Client: The target is the Secretion system C-terminal sorting domain-containing protein from Cyclobacterium.

Target sequence: MKNILKSSAIAALMLVSLTSMAEEPSTSLTKGSEATSLVFKMNAPSQASSVSISDENGHTLFYEYVMDTDYSKLFNLKNLHSGTYHLNVNNEASTIVYSVAIKDKMVTSINKIESITPSVFEEEGQKVHLNLENKDLSKVNIKIQNEADAQFFGETLISQANIVKTFNFEKANKGNYTITVKDGKKVYQKNIHVN

Starting nanobody, numbered sequentially along the chain: QVQLVESGGGLVQAGGSLRLSCAASRRIPSNSNMAWFRQAPGKEREFVAKIDWSDGSTTYGDSVKGRFTISRDKGKNTVYLQMDSLKPEDTAVYYCAADRPLRNIALQVFNIYWGQGTQVTVSS

Structure prediction before any mutation:
Amino acid sequence: MKNILKSSAIAALMLVSLTSMAEEPSTSLTKGSEATSLVFKMNAPSQASSVSISDENGHTLFYEYVMDTDYSKLFNLKNLHSGTYHLNVNNEASTIVYSVAIKDKMVTSINKIESITPSVFEEEGQKVHLNLENKDLSKVNIKIQNEADAQFFGETLISQANIVKTFNFEKANKGNYTITVKDGKKVYQKNIHVN
Amino acid sequence: QVQLVESGGGLVQAGGSLRLSCAASRRIPSNSNMAWFRQAPGKEREFVAKIDWSDGSTTYGDSVKGRFTISRDKGKNTVYLQMDSLKPEDTAVYYCAADRPLRNIALQVFNIYWGQGTQVTVSS
């Protein structure tokens, strides 16, 4: 019981610090050399992440599954319409969103929003169970992609209050997959490694 | 994968000059840009200067225009930053960077590669 009590006392404080700090990547998004260019850096030491860019209608413009501890990209938005775009960094414990405004062929603002994403996923071997309470009856989008951005599943659910799904990866090809669930404002994401 | 190694940093008095060098471990492709960025303690990394590897055209950050000059030597696979009229506000770690295009469509995407950085300290 000593080890359990040691873990419980230290783990309560360190679990908050450890889960917040150990699972959240260190990120920055800053202006580059041109009025519409952005430099993104991420140091993600412990968990796989996904990095994506979407337009204000939720259309994905860029997606990458990141396993490396250091990740850096330059994005140039010069050929995009004026509007708001989102750069999303997701892992099992957190979502980081940068909101980027483009007006008159310039980046006019970059705002960072961090949130801790509550877990709606439960792993059971090579199965992933989704249980999402959708009290607002928001439109819910579910998709599964691999590390090559190939989509294996997509579903849009309308006016459903309780969404229960099981995704079975037992026969999936070896590799890394990401389940993404969006219910209006919230994004839930689960990374799965298939051996 | 290219490795970038900076040198030439150090301590200098305000109004002084320094020249930074960045050597690349491999030939830099013609479609790349080479750049300098800097990061002061507690601040975001900021753009300083860029040079197109092929045609030598340059771009500068507003805070350094007229004081800094980026140049290259293609034969030595090296980019330079001549820093004149240095101010205490120029104190930072200076990073060499190279970019390489991945996508050239509506959203343009580049890989960017970083050196380890070299410290520049400007005393008043």

Consultant: All structures and binding effects here are predictions, as none of these binders has been made or tested.

Client: What does L107→M do in the binder's CDR3?

Consultant: It is predicted to diminish binding greatly. The leucine sits against a hydrophobic patch of target residues I53, L61, F75 and L77, and with methionine the binder has no reliable placement. The patch may prefer a compact, branched side chain to a flexible one.

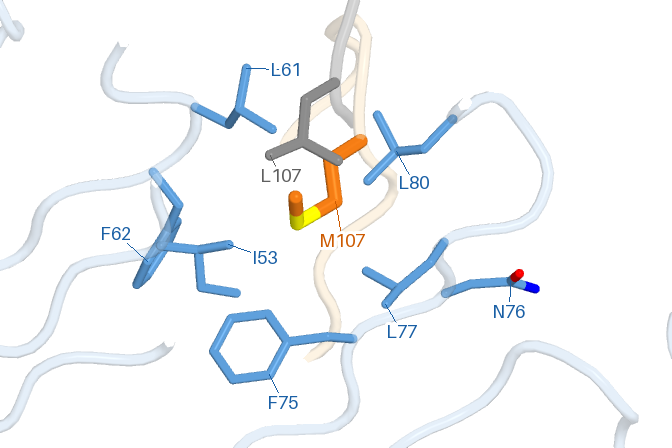
L107→M, with the old side chain gray, the new one orange, and target residues including I53, L61, F75 and L77 blue. The close-ups each come from a single predicted structure, whose polar contacts are dashed; the description keeps to bonds found in a majority of the models.

Client: And V109→Y/F110→M, further along CDR3?

Consultant: The pair is predicted to diminish binding sharply. Binder V109 touches target F62, K73 and F75, while F110 lies against target L74 and shares a backbone hydrogen bond with it. The variant's pose is too uncertain to show which mutation is responsible.

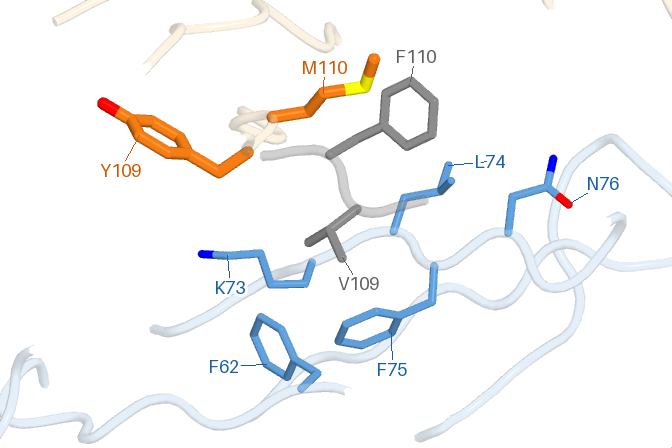
V109→Y/F110→M beside target F62, K73, L74 and F75.

Client: What about Q108→Y in the same loop?

Consultant: This is also predicted to diminish binding greatly. The glutamine's backbone hydrogen-bonds to that of target N76. Tyrosine could in principle do the same, so the contacts do not explain why no dependable complex emerges.

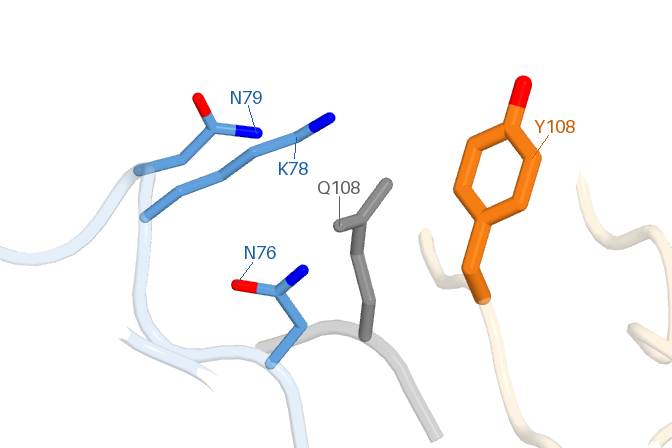
Q108→Y near target N76, K78 and N79.

Client: How does R103→K/I112→T, both in CDR3, fare?

Consultant: It is predicted to diminish binding severely, leaving the pose unresolved. Binder R103 hydrogen-bonds to the backbone of target L61, and I112 rests on target S72 and K73. Lysine keeps the charge but changes the bonding geometry, while threonine is smaller and more polar than isoleucine. Either could matter.

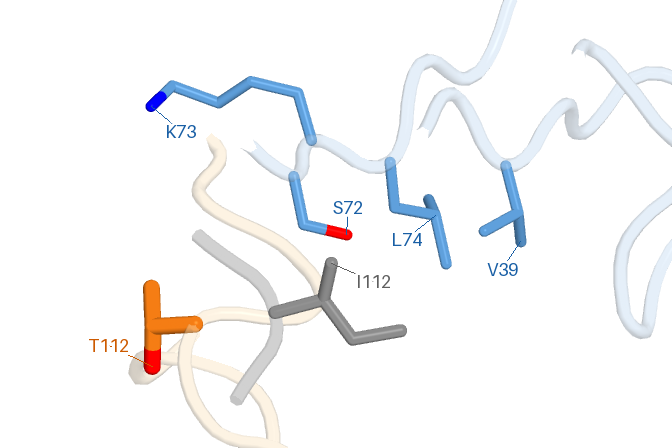
I112→T with target V39, S72, K73 and L74.

Client: Suppose the step spans CDR2 and CDR3, with T59→W/V109→L?

Consultant: Together they are predicted to diminish binding greatly, with no trustworthy pose. Binder T59 only grazes target S33, whereas V109 nestles against target F62, K73 and F75. Both steps that enlarge V109 fare badly, which suggests limited room, though neither changes it alone.

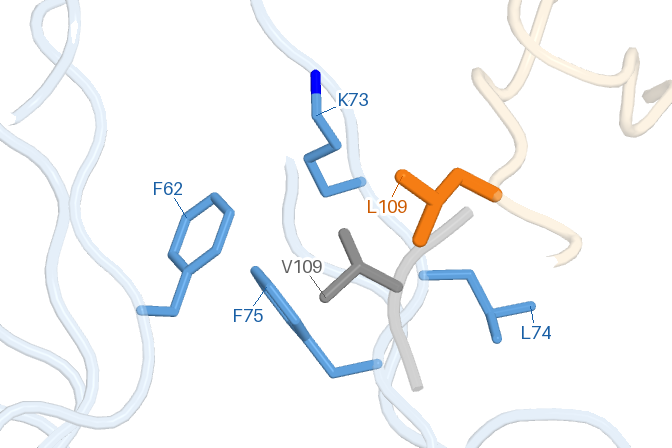
V109→L among target F62, K73, L74 and F75.

Client: What happens with R103→D/F110→Y?

Consultant: That step is predicted to diminish binding steeply, so the starting design remains the current lead. Aspartate reverses the charge and cannot donate arginine's hydrogen bond to target L61. Tyrosine adds a hydroxyl to the ring beside target L74. No credible pose emerges, and the two effects cannot be separated here.

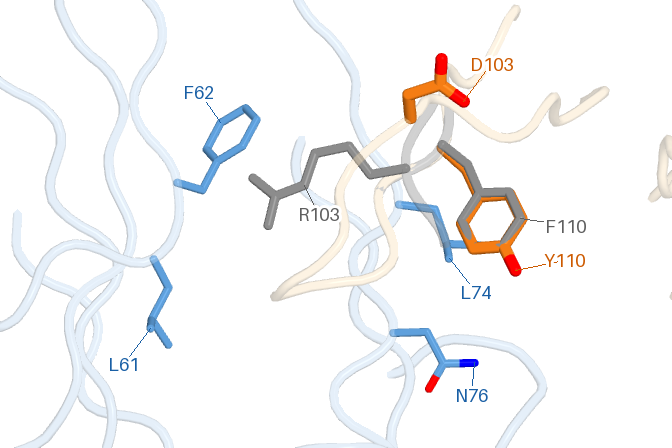
R103→D/F110→Y with target L61, F62, L74 and N76.

Client: And F110→Y/I112→V?

Consultant: This combination is predicted to boost binding and becomes the current lead. Y110 keeps phenylalanine's packing and backbone bond with target L74. V112 still touches target S72 and K73, and adds contact with L74 and a backbone hydrogen bond to S72.

The smaller valine may let CDR3 pair more closely with this target strand, although the credit belongs to both mutations together. Since tyrosine is acceptable here, R103→D looks the likelier cause of the previous result.

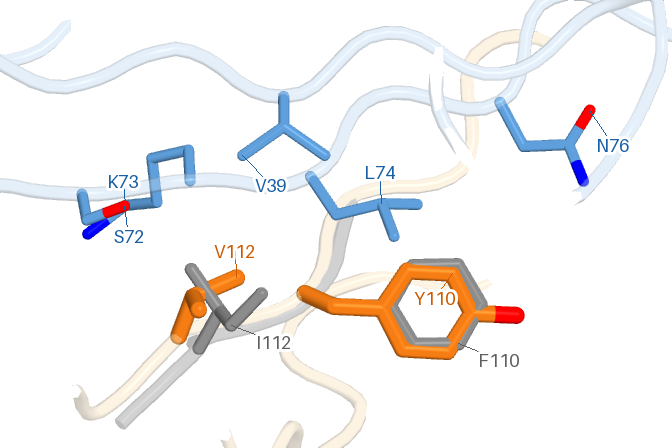
F110→Y/I112→V alongside target V39, S72, K73, L74 and N76.

Client: From there, what does A106→Y do in CDR3?

Consultant: It is predicted to boost binding further and is carried forward. Alanine only brushes target N76, N79 and L80, whereas tyrosine lies against target L61, plausibly covering more hydrophobic surface.

The neighbours adjust too. Binder N104 gains a hydrogen bond to the backbone of target L61, binder L107 trades target I53 and F75 for L80, and binder V109 loses touch with target K73.

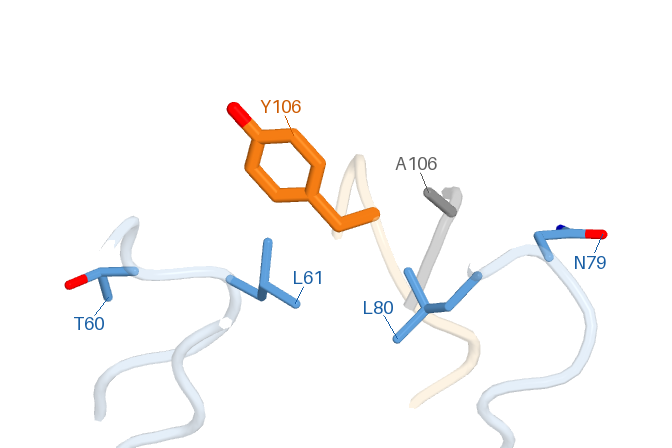
A106→Y with target T60, L61, N79 and L80.

Client: What if Q108→G removes a side chain?

Consultant: Predicted binding is essentially unchanged, and the current lead keeps glutamine. Glycine preserves the backbone bond with target N76, which suggests the glutamine side chain contributes little. Nearby, binder L107 regains target F75 but loses L80, and binder V109 regains target K73.

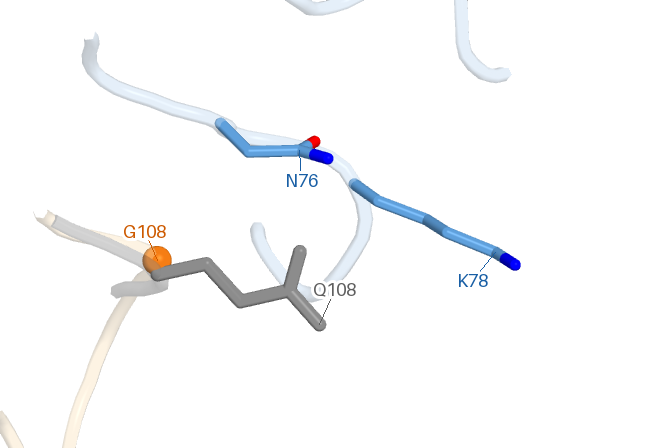
Q108→G next to target N76 and K78.

Client: How about Y110→I?

Consultant: On its own, that mutation is predicted to diminish binding greatly. Tyrosine lies against target L74 and bonds to its backbone, but the isoleucine variant cannot be placed with confidence. As phenylalanine and tyrosine both fit, the position seems to need an aromatic ring rather than just a hydrophobic group.

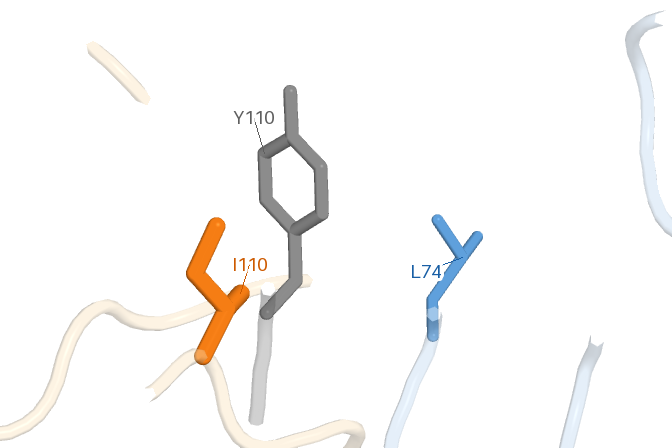
Y110→I beside target L74.

Client: What comes of K50→N/V112→N, in CDR2 and CDR3?

Consultant: These mutations are predicted to diminish binding heavily, and the pose becomes uncertain. Binder K50 hydrogen-bonds to target S33 and forms a salt bridge with E34, a charge pairing that asparagine cannot supply. At 112, a polar group replaces the valine lying along target S72, K73 and L74. Either loss could account for the result.

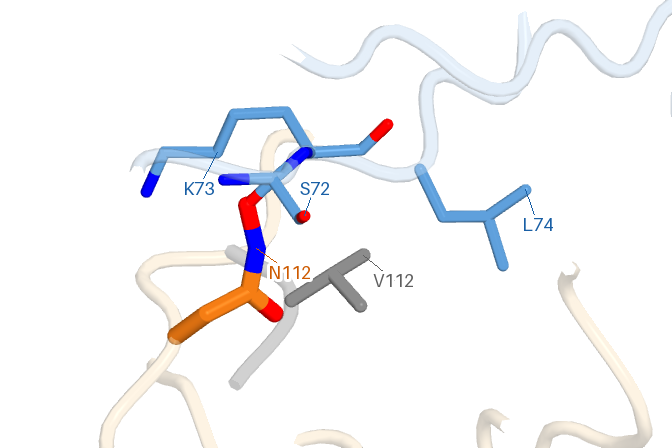
V112→N with target S72, K73 and L74.

Client: And L107→F/V112→I, which enlarges two hydrophobic residues?

Consultant: It is predicted to diminish binding by a wide margin. Leucine touches target L61, L77 and L80, and phenylalanine adds I53, F62 and F75. Isoleucine keeps valine's contacts and also reaches target V39, while binder N111 stops packing against target K73.

The contacts do not readily explain so large a drop. Crowding is possible, and touching more residues need not mean fitting better.

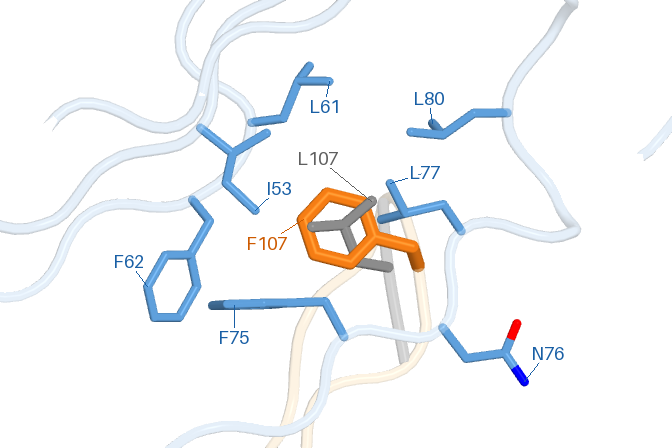
L107→F amid target I53, L61, F62, F75, L77 and L80.

Client: What does D99→L/Q108→P do in CDR3?

Consultant: The step is predicted to boost binding, and both mutations join the current lead. Aspartate has no lasting target contact, whereas leucine reaches target L74, a good hydrophobic match. Proline keeps the backbone bond with target N76, presumably through its carbonyl, and now rests against that residue too. Binder L107 regains target F75 and gives up L77 and L80.

Added burial and a stiffer loop are both plausible reasons, but neither mutation is isolated.

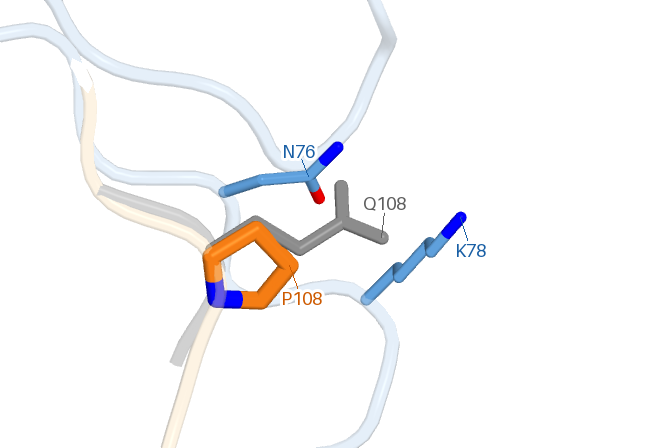
Q108→P near target N76 and K78.

Client: What about Y106→N/Y110→N?

Consultant: Replacing both rings is predicted to diminish binding greatly. The binder shifts, N106 hardly reaches target L61, and N110 keeps the backbone bond with target L74 but loses the packing. Binder N104 and L107 also lose their contacts with target L61. Backbone pairing apparently needs side-chain packing to support it, though each ring's share is unclear.

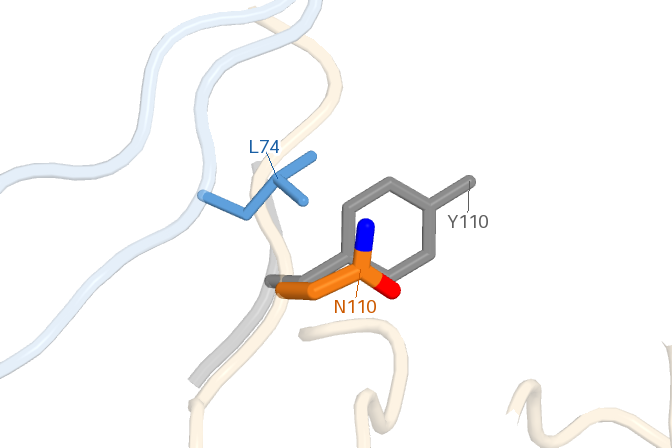
Y110→N next to target L74.

Client: And L102→M in CDR3?

Consultant: It is predicted to leave binding about the same, so leucine stays. Both side chains touch target K73, and methionine also reaches target F62. Its greater flexibility may offset that extra contact.

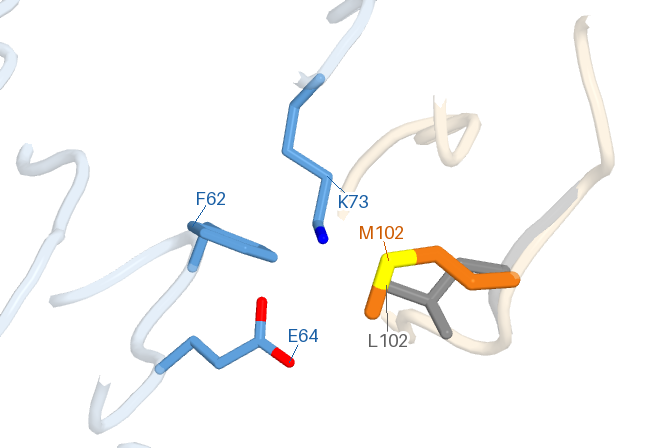
L102→M with target F62, E64 and K73.

Client: Which design is best overall?

Consultant: The one carrying D99→L/A106→Y/Q108→P/F110→Y/I112→V, a set predicted to boost binding greatly over the start, with a confidently modelled interface.

Final sequence: QVQLVESGGGLVQAGGSLRLSCAASRRIPSNSNMAWFRQAPGKEREFVAKIDWSDGSTTYGDSVKGRFTISRDKGKNTVYLQMDSLKPEDTAVYYCAALRPLRNIYLPVYNVYWGQGTQVTVSS

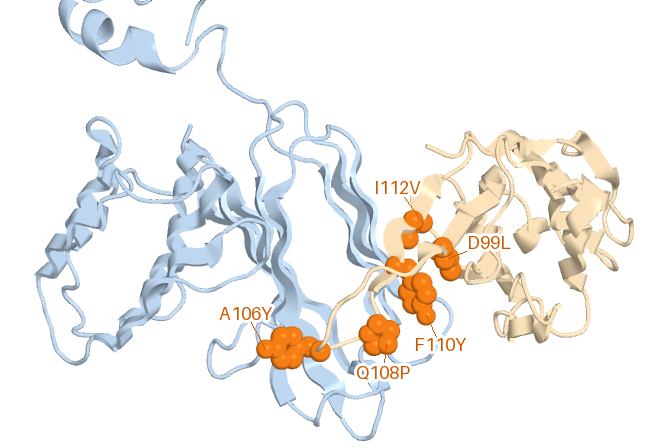
The whole final complex, with the target pale blue, the binder pale orange and the side chains that differ from the start as orange spheres.

Client: So what does this target want from a binder?

Consultant: The predictions favor a CDR3 that pairs with a target strand, with backbone bonds from binder positions 108, 110 and 112 to target N76, L74 and S72 respectively. In the binder, they favor an aromatic ring at 110 and a small, branched hydrophobic residue at 112. Position 108 accepts proline, glutamine or glycine.

Around that strand, they favor well-fitted hydrophobic contacts: binder L99 against target L74, Y106 against target L61, L107 against target L61 and F75, and V109 against target F62 and F75. Outside CDR3, binder K50 keeps its salt bridge to target E34. The framework aromatics, which are never varied, also contribute contacts, with F37 and W114 covering target V39 and F47 covering target G32 and S33.

The clearest things to avoid in the binder are methionine at 107, tyrosine at 108 and isoleucine at 110. Less certainly, because the mutations come in pairs, the predictions disfavor extra bulk at 107 or 109, small polar residues at 106, 110 or 112, and replacing K50 or R103.